# Mutating a nanobody against an MmcQ/YjbR family protein

The target is an MmcQ/YjbR family DNA-binding protein from unclassified Pelagibacterium.

Target sequence: MTWEELVALALSFPGVVESTSYGTPAIKLGTKFLLRLREPDIIALQRPSMDERDMLLEVEADLFFITDHYRDYPYVLVRLDNLAPDHFRSLFETIWREKATKAQLAAYKSQ

Starting nanobody, numbered sequentially along the chain: DVQLVESGGGLVQPGGSLRLSCAASESIFSFYYMAWYRQGPGEQRELVAVITYRGRTKYADSVKGRFTISRDNAKNMVYLLMSNLRPEDTAVYYCNRFYFGPWGQGTQVTVSS

Modelled complex:
Amino acid sequence: MTWEELVALALSFPGVVESTSYGTPAIKLGTKFLLRLREPDIIALQRPSMDERDMLLEVEADLFFITDHYRDYPYVLVRLDNLAPDHFRSLFETIWREKATKAQLAAYKSQ
Amino acid sequence: DVQLVESGGGLVQPGGSLRLSCAASESIFSFYYMAWYRQGPGEQRELVAVITYRGRTKYADSVKGRFTISRDNAKNMVYLLMSNLRPEDTAVYYCNRFYFGPWGQGTQVTVSS
Repeated sequence: MTWEELVALALSFPGVVESTSYGTPAIKLGTKFLLRLREPDIIALQRPSMDERDMLLEVEADLFFITDHYRDYPYVLVRLDNLAPDHFRSLFETIWREKATKAQLAAYKSQ
Repeated sequence: DVQLVESGGGLVQPGGSLRLSCAASESIFSFYYMAWYRQGPGEQRELVAVITYRGRTKYADSVKGRFTISRDNAKNMVYLLMSNLRPEDTAVYYCNRFYFGPWGQGTQVTVSS
């Protein structure tokens, strides 16, 4: 998928906004960081826990990776060209639900 | 929200087999990571198996080689094939999206001689 497609999908979720982080494009839920465009074709995507992050690195190792910077943080790196839009939506919805307010969760039924 | 209904539990002898089923209410089921969990008497709920969006699987060490998680996206179904059952597999089994609550009623599996 492209960054533009990713942004369009992410902005369809209640409370999600475009922003910047570390001088690069980012997606946040209000002020809560969710993901950033780390390189033109690579995102850093927050996960709900270290356990889920480690599971992805174990069983989806050909898709997800990390650098030493992310060793102790619940993030995965993924190339956008390797990420299907529906797969991104699933991963994004999971972290969005973890951080969303009750009002935002209630608003998220129009799919 | 997705509604999930577990079925296929029952009483079985040690060494026996069962297939659990999980029916989903929505056709977008195929987009989620799906998992089976279990909770034995007086125990905490534990992850048994997970199947990813791309069909990759991970199992708890206690069930590895005996249990198989699978999905049928056309039917909105997830399955847990349990073989060589042991008394310690006795629990209520739940299916859910991975890292999602709340929980359904589950299906009881009892392994007893």

However plausible they look, all structures and binding effects here are computed predictions, not measurements.

1. R56->I with F100->D is a poorer predicted binder than the start. In the starting nanobody, R56 in CDR2 forms a salt bridge with target D62 and a hydrogen bond to the V59 backbone, while F100 in CDR3 lies against target R97. Isoleucine can form neither polar link, but without a reliable model of the mutant, either change could be responsible.

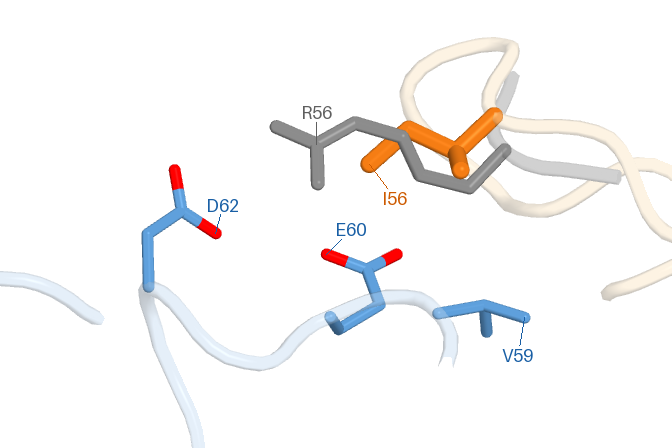
R56->I beside target V59, E60 and D62, with the old side chain gray, the new one orange and target residues blue, as in all the close-ups. Here and below, any dashes link polar atoms that lie close in one sampled model; only those that persist from model to model count as bonds in the text.

2. F98->L with Y99->F, both in CDR3, gives a predicted gain and becomes the best design so far. L98 only grazes target E52 and M55, where phenylalanine packed. F99 keeps target E52 but gives up P48 and the hydrogen bond to S49. Binder K58 picks up target V59, though these contacts hardly explain the gain.

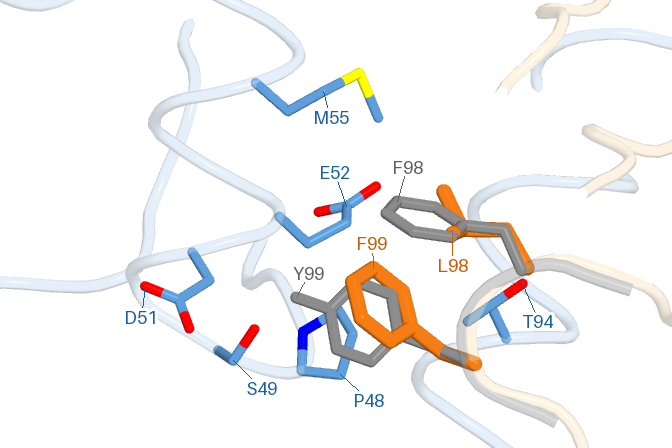
Y99->F and F98->L near target P48, S49, E52 and M55.

3. T52->S with R56->K, both in CDR2, is expected to hurt. Serine preserves the hydrogen bond to target E60. Lysine keeps the salt bridge to target D62 but loses the V59 backbone bond and the packing on E60. Neighboring contacts also rearrange, so the cause is uncertain.

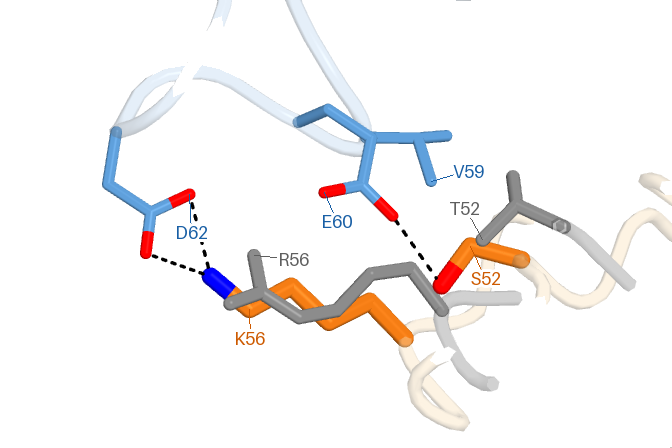
R56->K and T52->S beside target V59, E60 and D62.

4. F31->W with Y33->K in CDR1 brings a large predicted loss. F31 rests on target D86, while Y33 covers target M55, L56 and L91 and hydrogen-bonds to H87. The mutant cannot be placed with confidence, but a charged lysine plausibly suits that greasy patch badly.

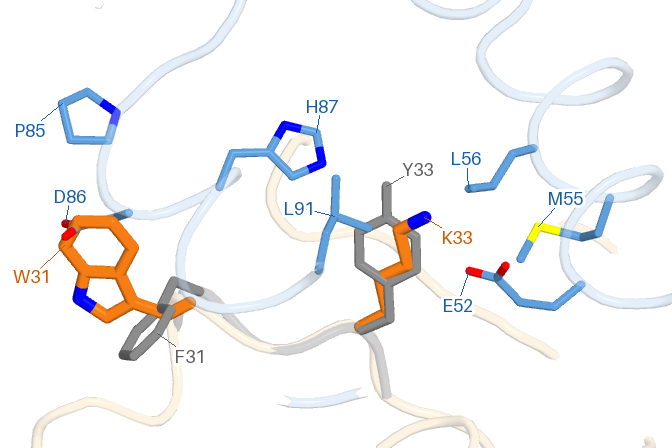
Y33->K and F31->W laid onto the earlier design's pose, near target M55, L56, D86 and H87.

5. Y33->N with R54->Y is predicted to destabilize the complex severely, and no dependable pose emerges. Asparagine is probably too small to cover the same patch. Tyrosine also removes the charge that lets binder R54 pair with E60 and D62 in a target loop.

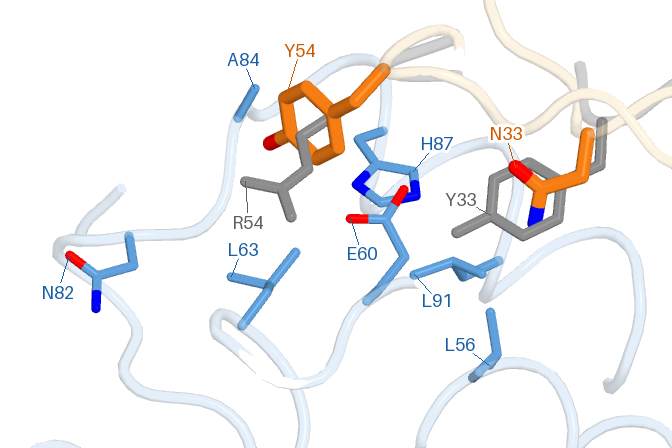
R54->Y and Y33->N near target L56, E60, L63 and H87.

6. With R56->Y and T57->I, predicted binding is reduced. Y56 still touches target V59 but loses its backbone bond and the D62 salt bridge, while I57 finds no lasting partner. The nanobody shifts, breaking CDR1's hydrogen bonds to target S90 and E93. This acidic edge may need a positive charge at binder position 56.

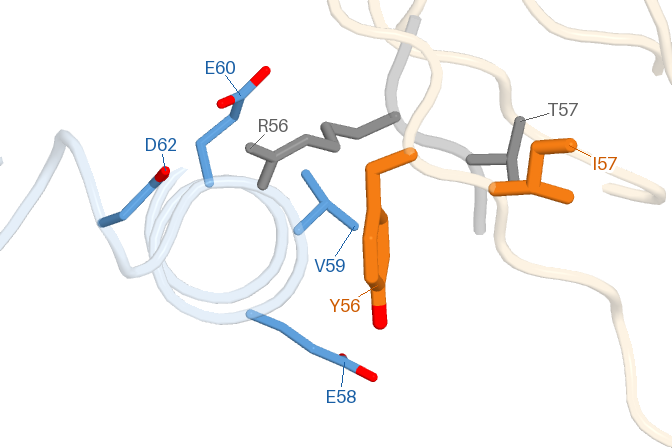
R56->Y and T57->I near target V59, E60 and D62.

7. T57->E with L98->F is a predicted loss. F98 restores packing on target E52 and M55, and E57, like the threonine, only brushes target V59. Binder K58 loses its contact with that valine. An extra negative charge near an acidic surface could be the problem, but neither mutation is tested alone.

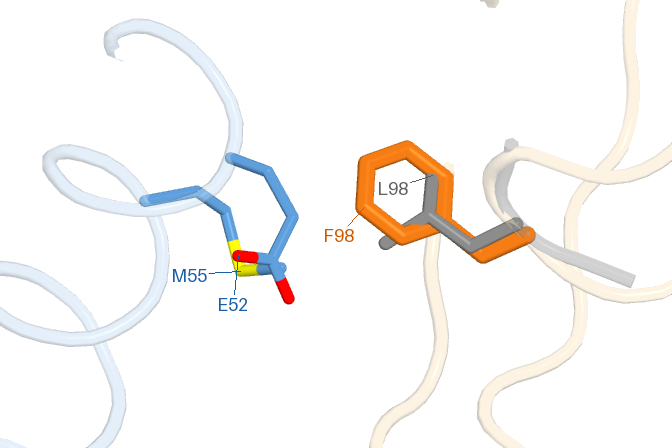
L98->F beside target E52 and M55.

8. R54->N with F99->Y is a much poorer predicted binder. N54 scarcely reaches target E60, giving up both salt bridges and the packing on L63. Y99 loses steady contact with the target, and binder T52 loses its hydrogen bond to target E60. Since the start accommodates Y99, the missing arginine is the likelier cause.

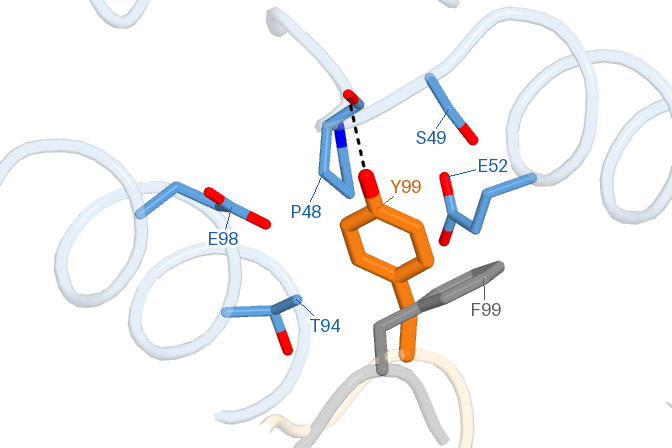
F99->Y near target P48, S49, E52 and T94.

9. F31->G with Y33->W improves predicted binding, making this the best design so far. G31 no longer packs on target D86 but keeps the backbone hydrogen bond to S90, and binder S30 now bonds to that aspartate. W33 retains target M55, L56 and the H87 hydrogen bond, trading L91 for V59 and E60. The broader ring may cover this helical surface better, though the two mutations share the credit.

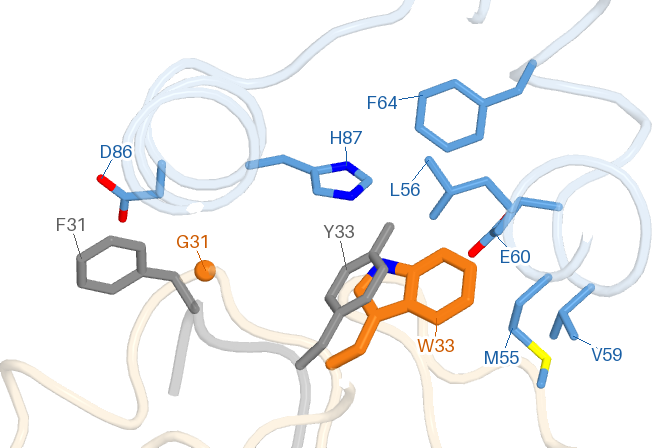
Y33->W and F31->G near target M55, L56, V59, E60, D86 and H87.

10. Y53->F with R54->K is expected to hurt badly, conservative as both changes look. Y53 packs on target A84, D86 and H87, and R54 bridges target E60 and D62. With no trustworthy pose, I can only suggest that the tyrosine hydroxyl or arginine's broad, charged tip matters.

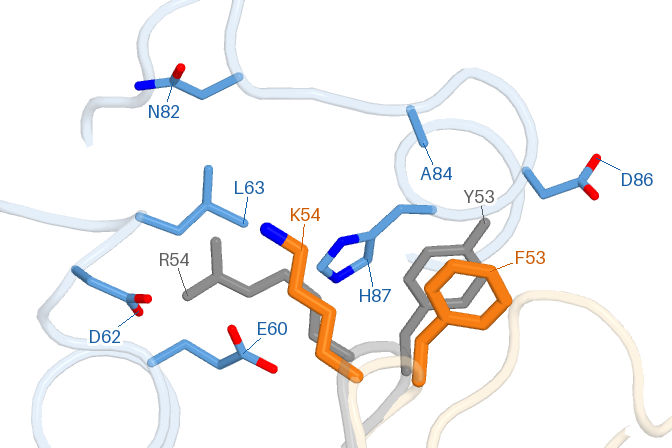
R54->K and Y53->F near target E60, D62, A84, D86 and H87.

11. G31->S with R56->K produces a large predicted loss. G31 meets target S90 through its backbone, and R56 at this stage forms salt bridges with both target E60 and D62. Serine could alter the CDR1 backbone and lysine could weaken that pairing, but the model is too uncertain to tell.

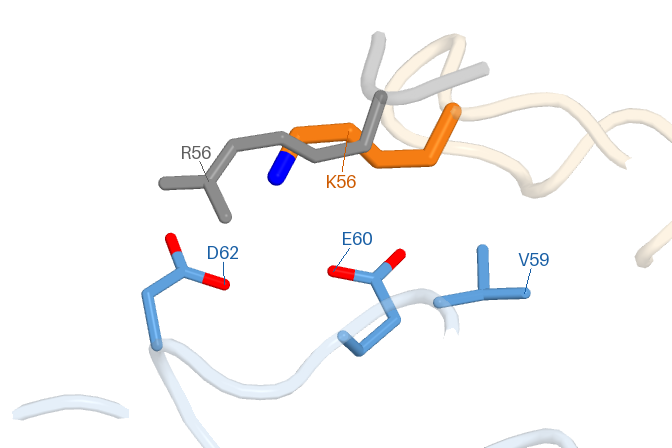
R56->K beside target V59, E60 and D62.

12. K58->L with F99->W is predicted to destabilize the complex. Leucine keeps the packing on target M55 and V59 but cannot form lysine's salt bridge to target E58. W99 contacts target M55 instead of E52, and binder W33 loses target V59. The lost charge pair is one reasonable explanation.

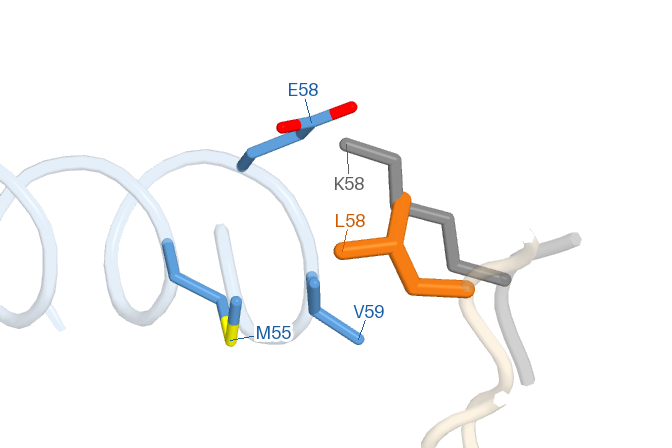
K58->L beside target M55, E58 and V59.

13. For Y53->L with F99->M, predicted binding is sharply reduced and the pose is unresolved. Two aromatic rings go at once, one from target A84, D86 and H87, the other from target E52. Nonaromatic replacements may fit these surfaces less well.

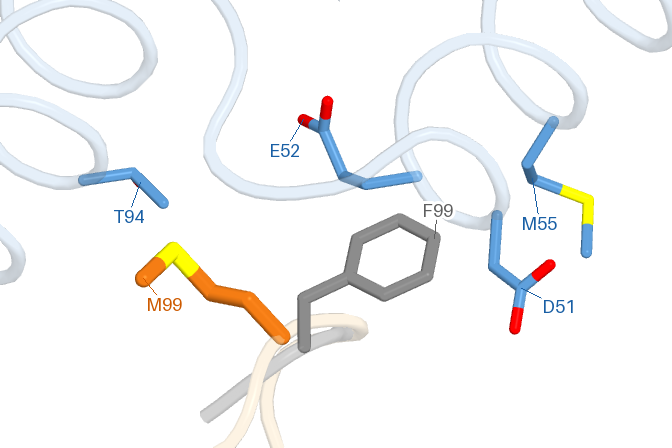
F99->M laid onto the earlier design's pose, near target D51, E52, M55 and T94.

14. G31->W with F99->G is a far poorer predicted binder, again without a credible pose. Glycine removes the ring that lies on target E52, and tryptophan adds bulk near target S90. The start accommodates F31, so simple crowding is an incomplete explanation.

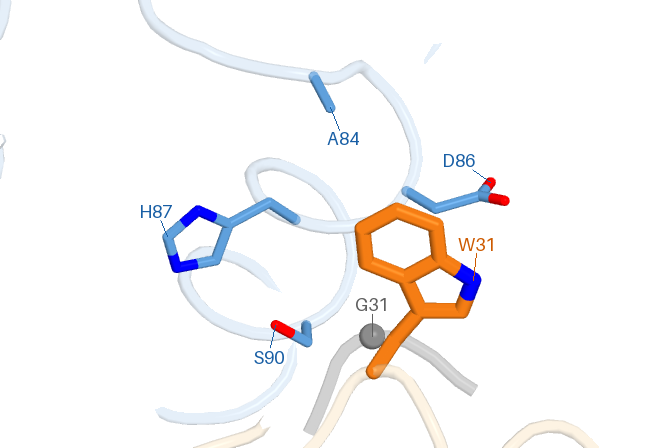
G31->W near target A84, D86, H87 and S90.

15. Y32->R with T52->I is expected to hurt severely. Y32 packs on target S90 and hydrogen-bonds to E93, while T52 hydrogen-bonds to target E60. Isoleucine has no hydroxyl for that bond. Arginine could in principle pair with the target's E93, but no convincing complex appears.

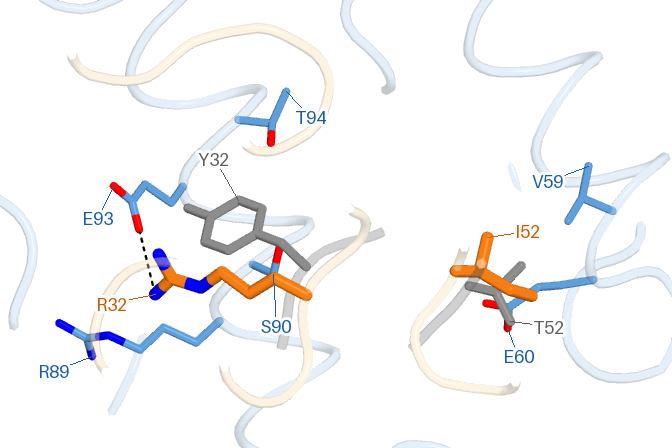
Y32->R and T52->I near target V59, E60, S90 and E93.

16. Y32->Q with F99->W gives a large predicted loss and no reliable placement. Glutamine can donate a hydrogen bond but lacks the ring that rests on target S90. W99 keeps a defined pose in mutant 12, which points tentatively to the loss of binder Y32.

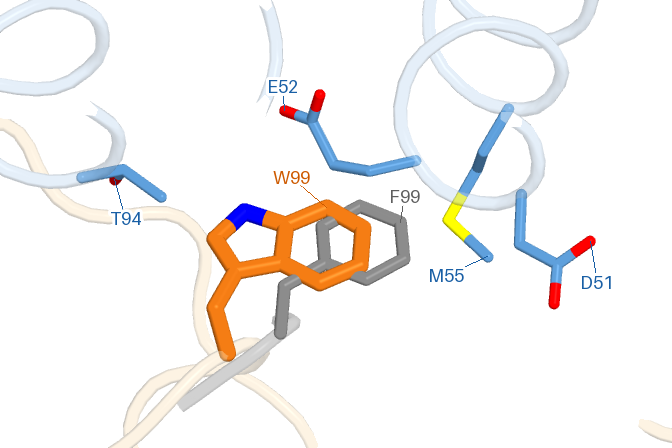
F99->W near target D51, E52, M55 and T94.

17. S30->R with R56->K is predicted to stabilize the complex and becomes the best design so far. In CDR1, R30 replaces a hydrogen bond to target D86 with a salt bridge and packing. It also makes a backbone hydrogen bond to target R89, despite their like charges. K56 keeps the salt bridge to target D62, loses the one to E60 and adds packing on V59. R56->K also appears in two predicted losses, so R30 is the likelier source of the gain.

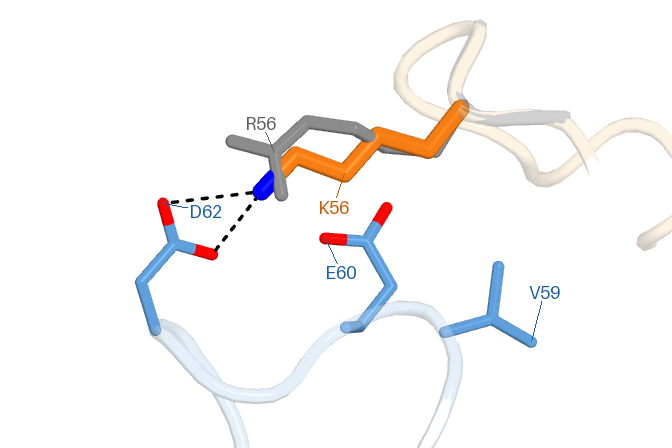
R56->K near target V59, E60 and D62.

18. T52->S with F100->Q is a better predicted binder and takes over as the best design so far. S52 releases target V59 but keeps the hydrogen bond to E60, and binder V50 gains packing on target M55. Q100 hydrogen-bonds to target T94, where phenylalanine only packed. That polar match may be what helps, since T52->S is also part of the predicted loss in mutant 3.

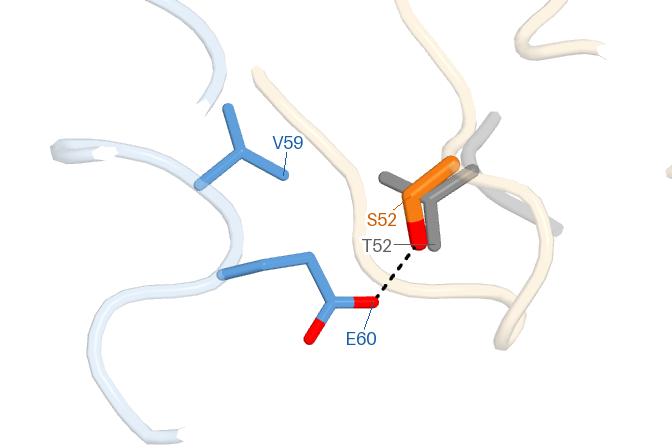
T52->S beside target V59 and E60.

19. With Y32->N and S52->K, predicted binding falls steeply. Asparagine probably cannot both cover target S90 and reach E93. Lysine complements the charge of target E60 but may be too long for a spot held by serine or threonine. The mutant has no dependable pose to check either idea against.

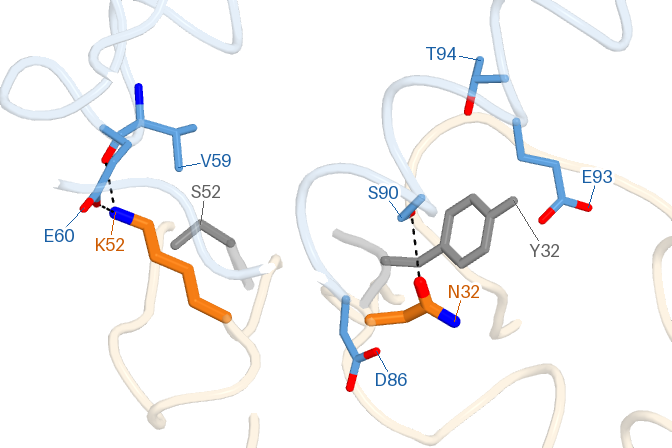
S52->K and Y32->N near target V59, E60, S90 and E93.

The best design overall is mutant 18, a far better predicted binder than the start, with a confidently modelled interface. It carries S30->R, F31->G, Y33->W, T52->S, R56->K, F98->L, Y99->F and F100->Q.

Final sequence: DVQLVESGGGLVQPGGSLRLSCAASESIFRGYWMAWYRQGPGEQRELVAVISYRGKTKYADSVKGRFTISRDNAKNMVYLLMSNLRPEDTAVYYCNRLFQGPWGQGTQVTVSS

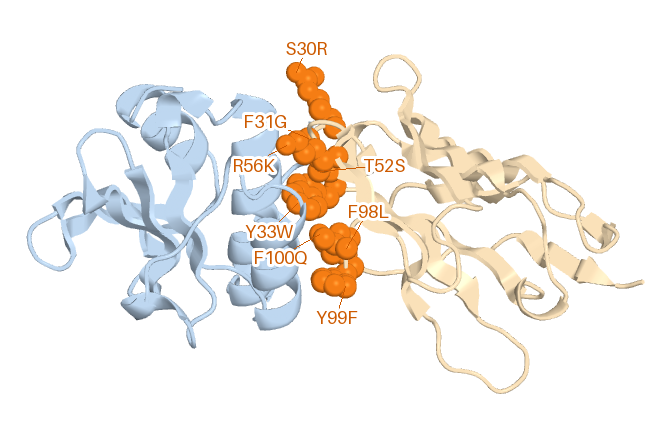
The whole final complex, with the target pale blue, the binder pale orange and the side chains that differ from the start as orange spheres.

Mutations always come in pairs here, so single-position preferences are inferences. The predictions favor a large aromatic at binder position 33, covering target M55, L56 and V59 and hydrogen-bonding to H87. Around it, they favor positive side chains facing the target's acids: R30 for D86, R54 for E60, lysine or arginine at 56 for D62, and K58 for E58.

The favored binder also keeps Y32 against target S90 and E93, Y53 against target A84, D86 and H87, and a small hydroxyl side chain at 52 for target E60. Glycine at 31 is enough for the backbone bond to target S90. In CDR3, the predictions favor L98 and F99 by target M55 and E52, with Q100 bonding to target T94.

They argue against neutralizing binder positions 54, 56 or 58, putting lysine or asparagine at 33, or placing tryptophan at 31 or larger side chains at 52. Every mutant that replaces binder Y32, Y53 or R54, even conservatively, is a large predicted loss.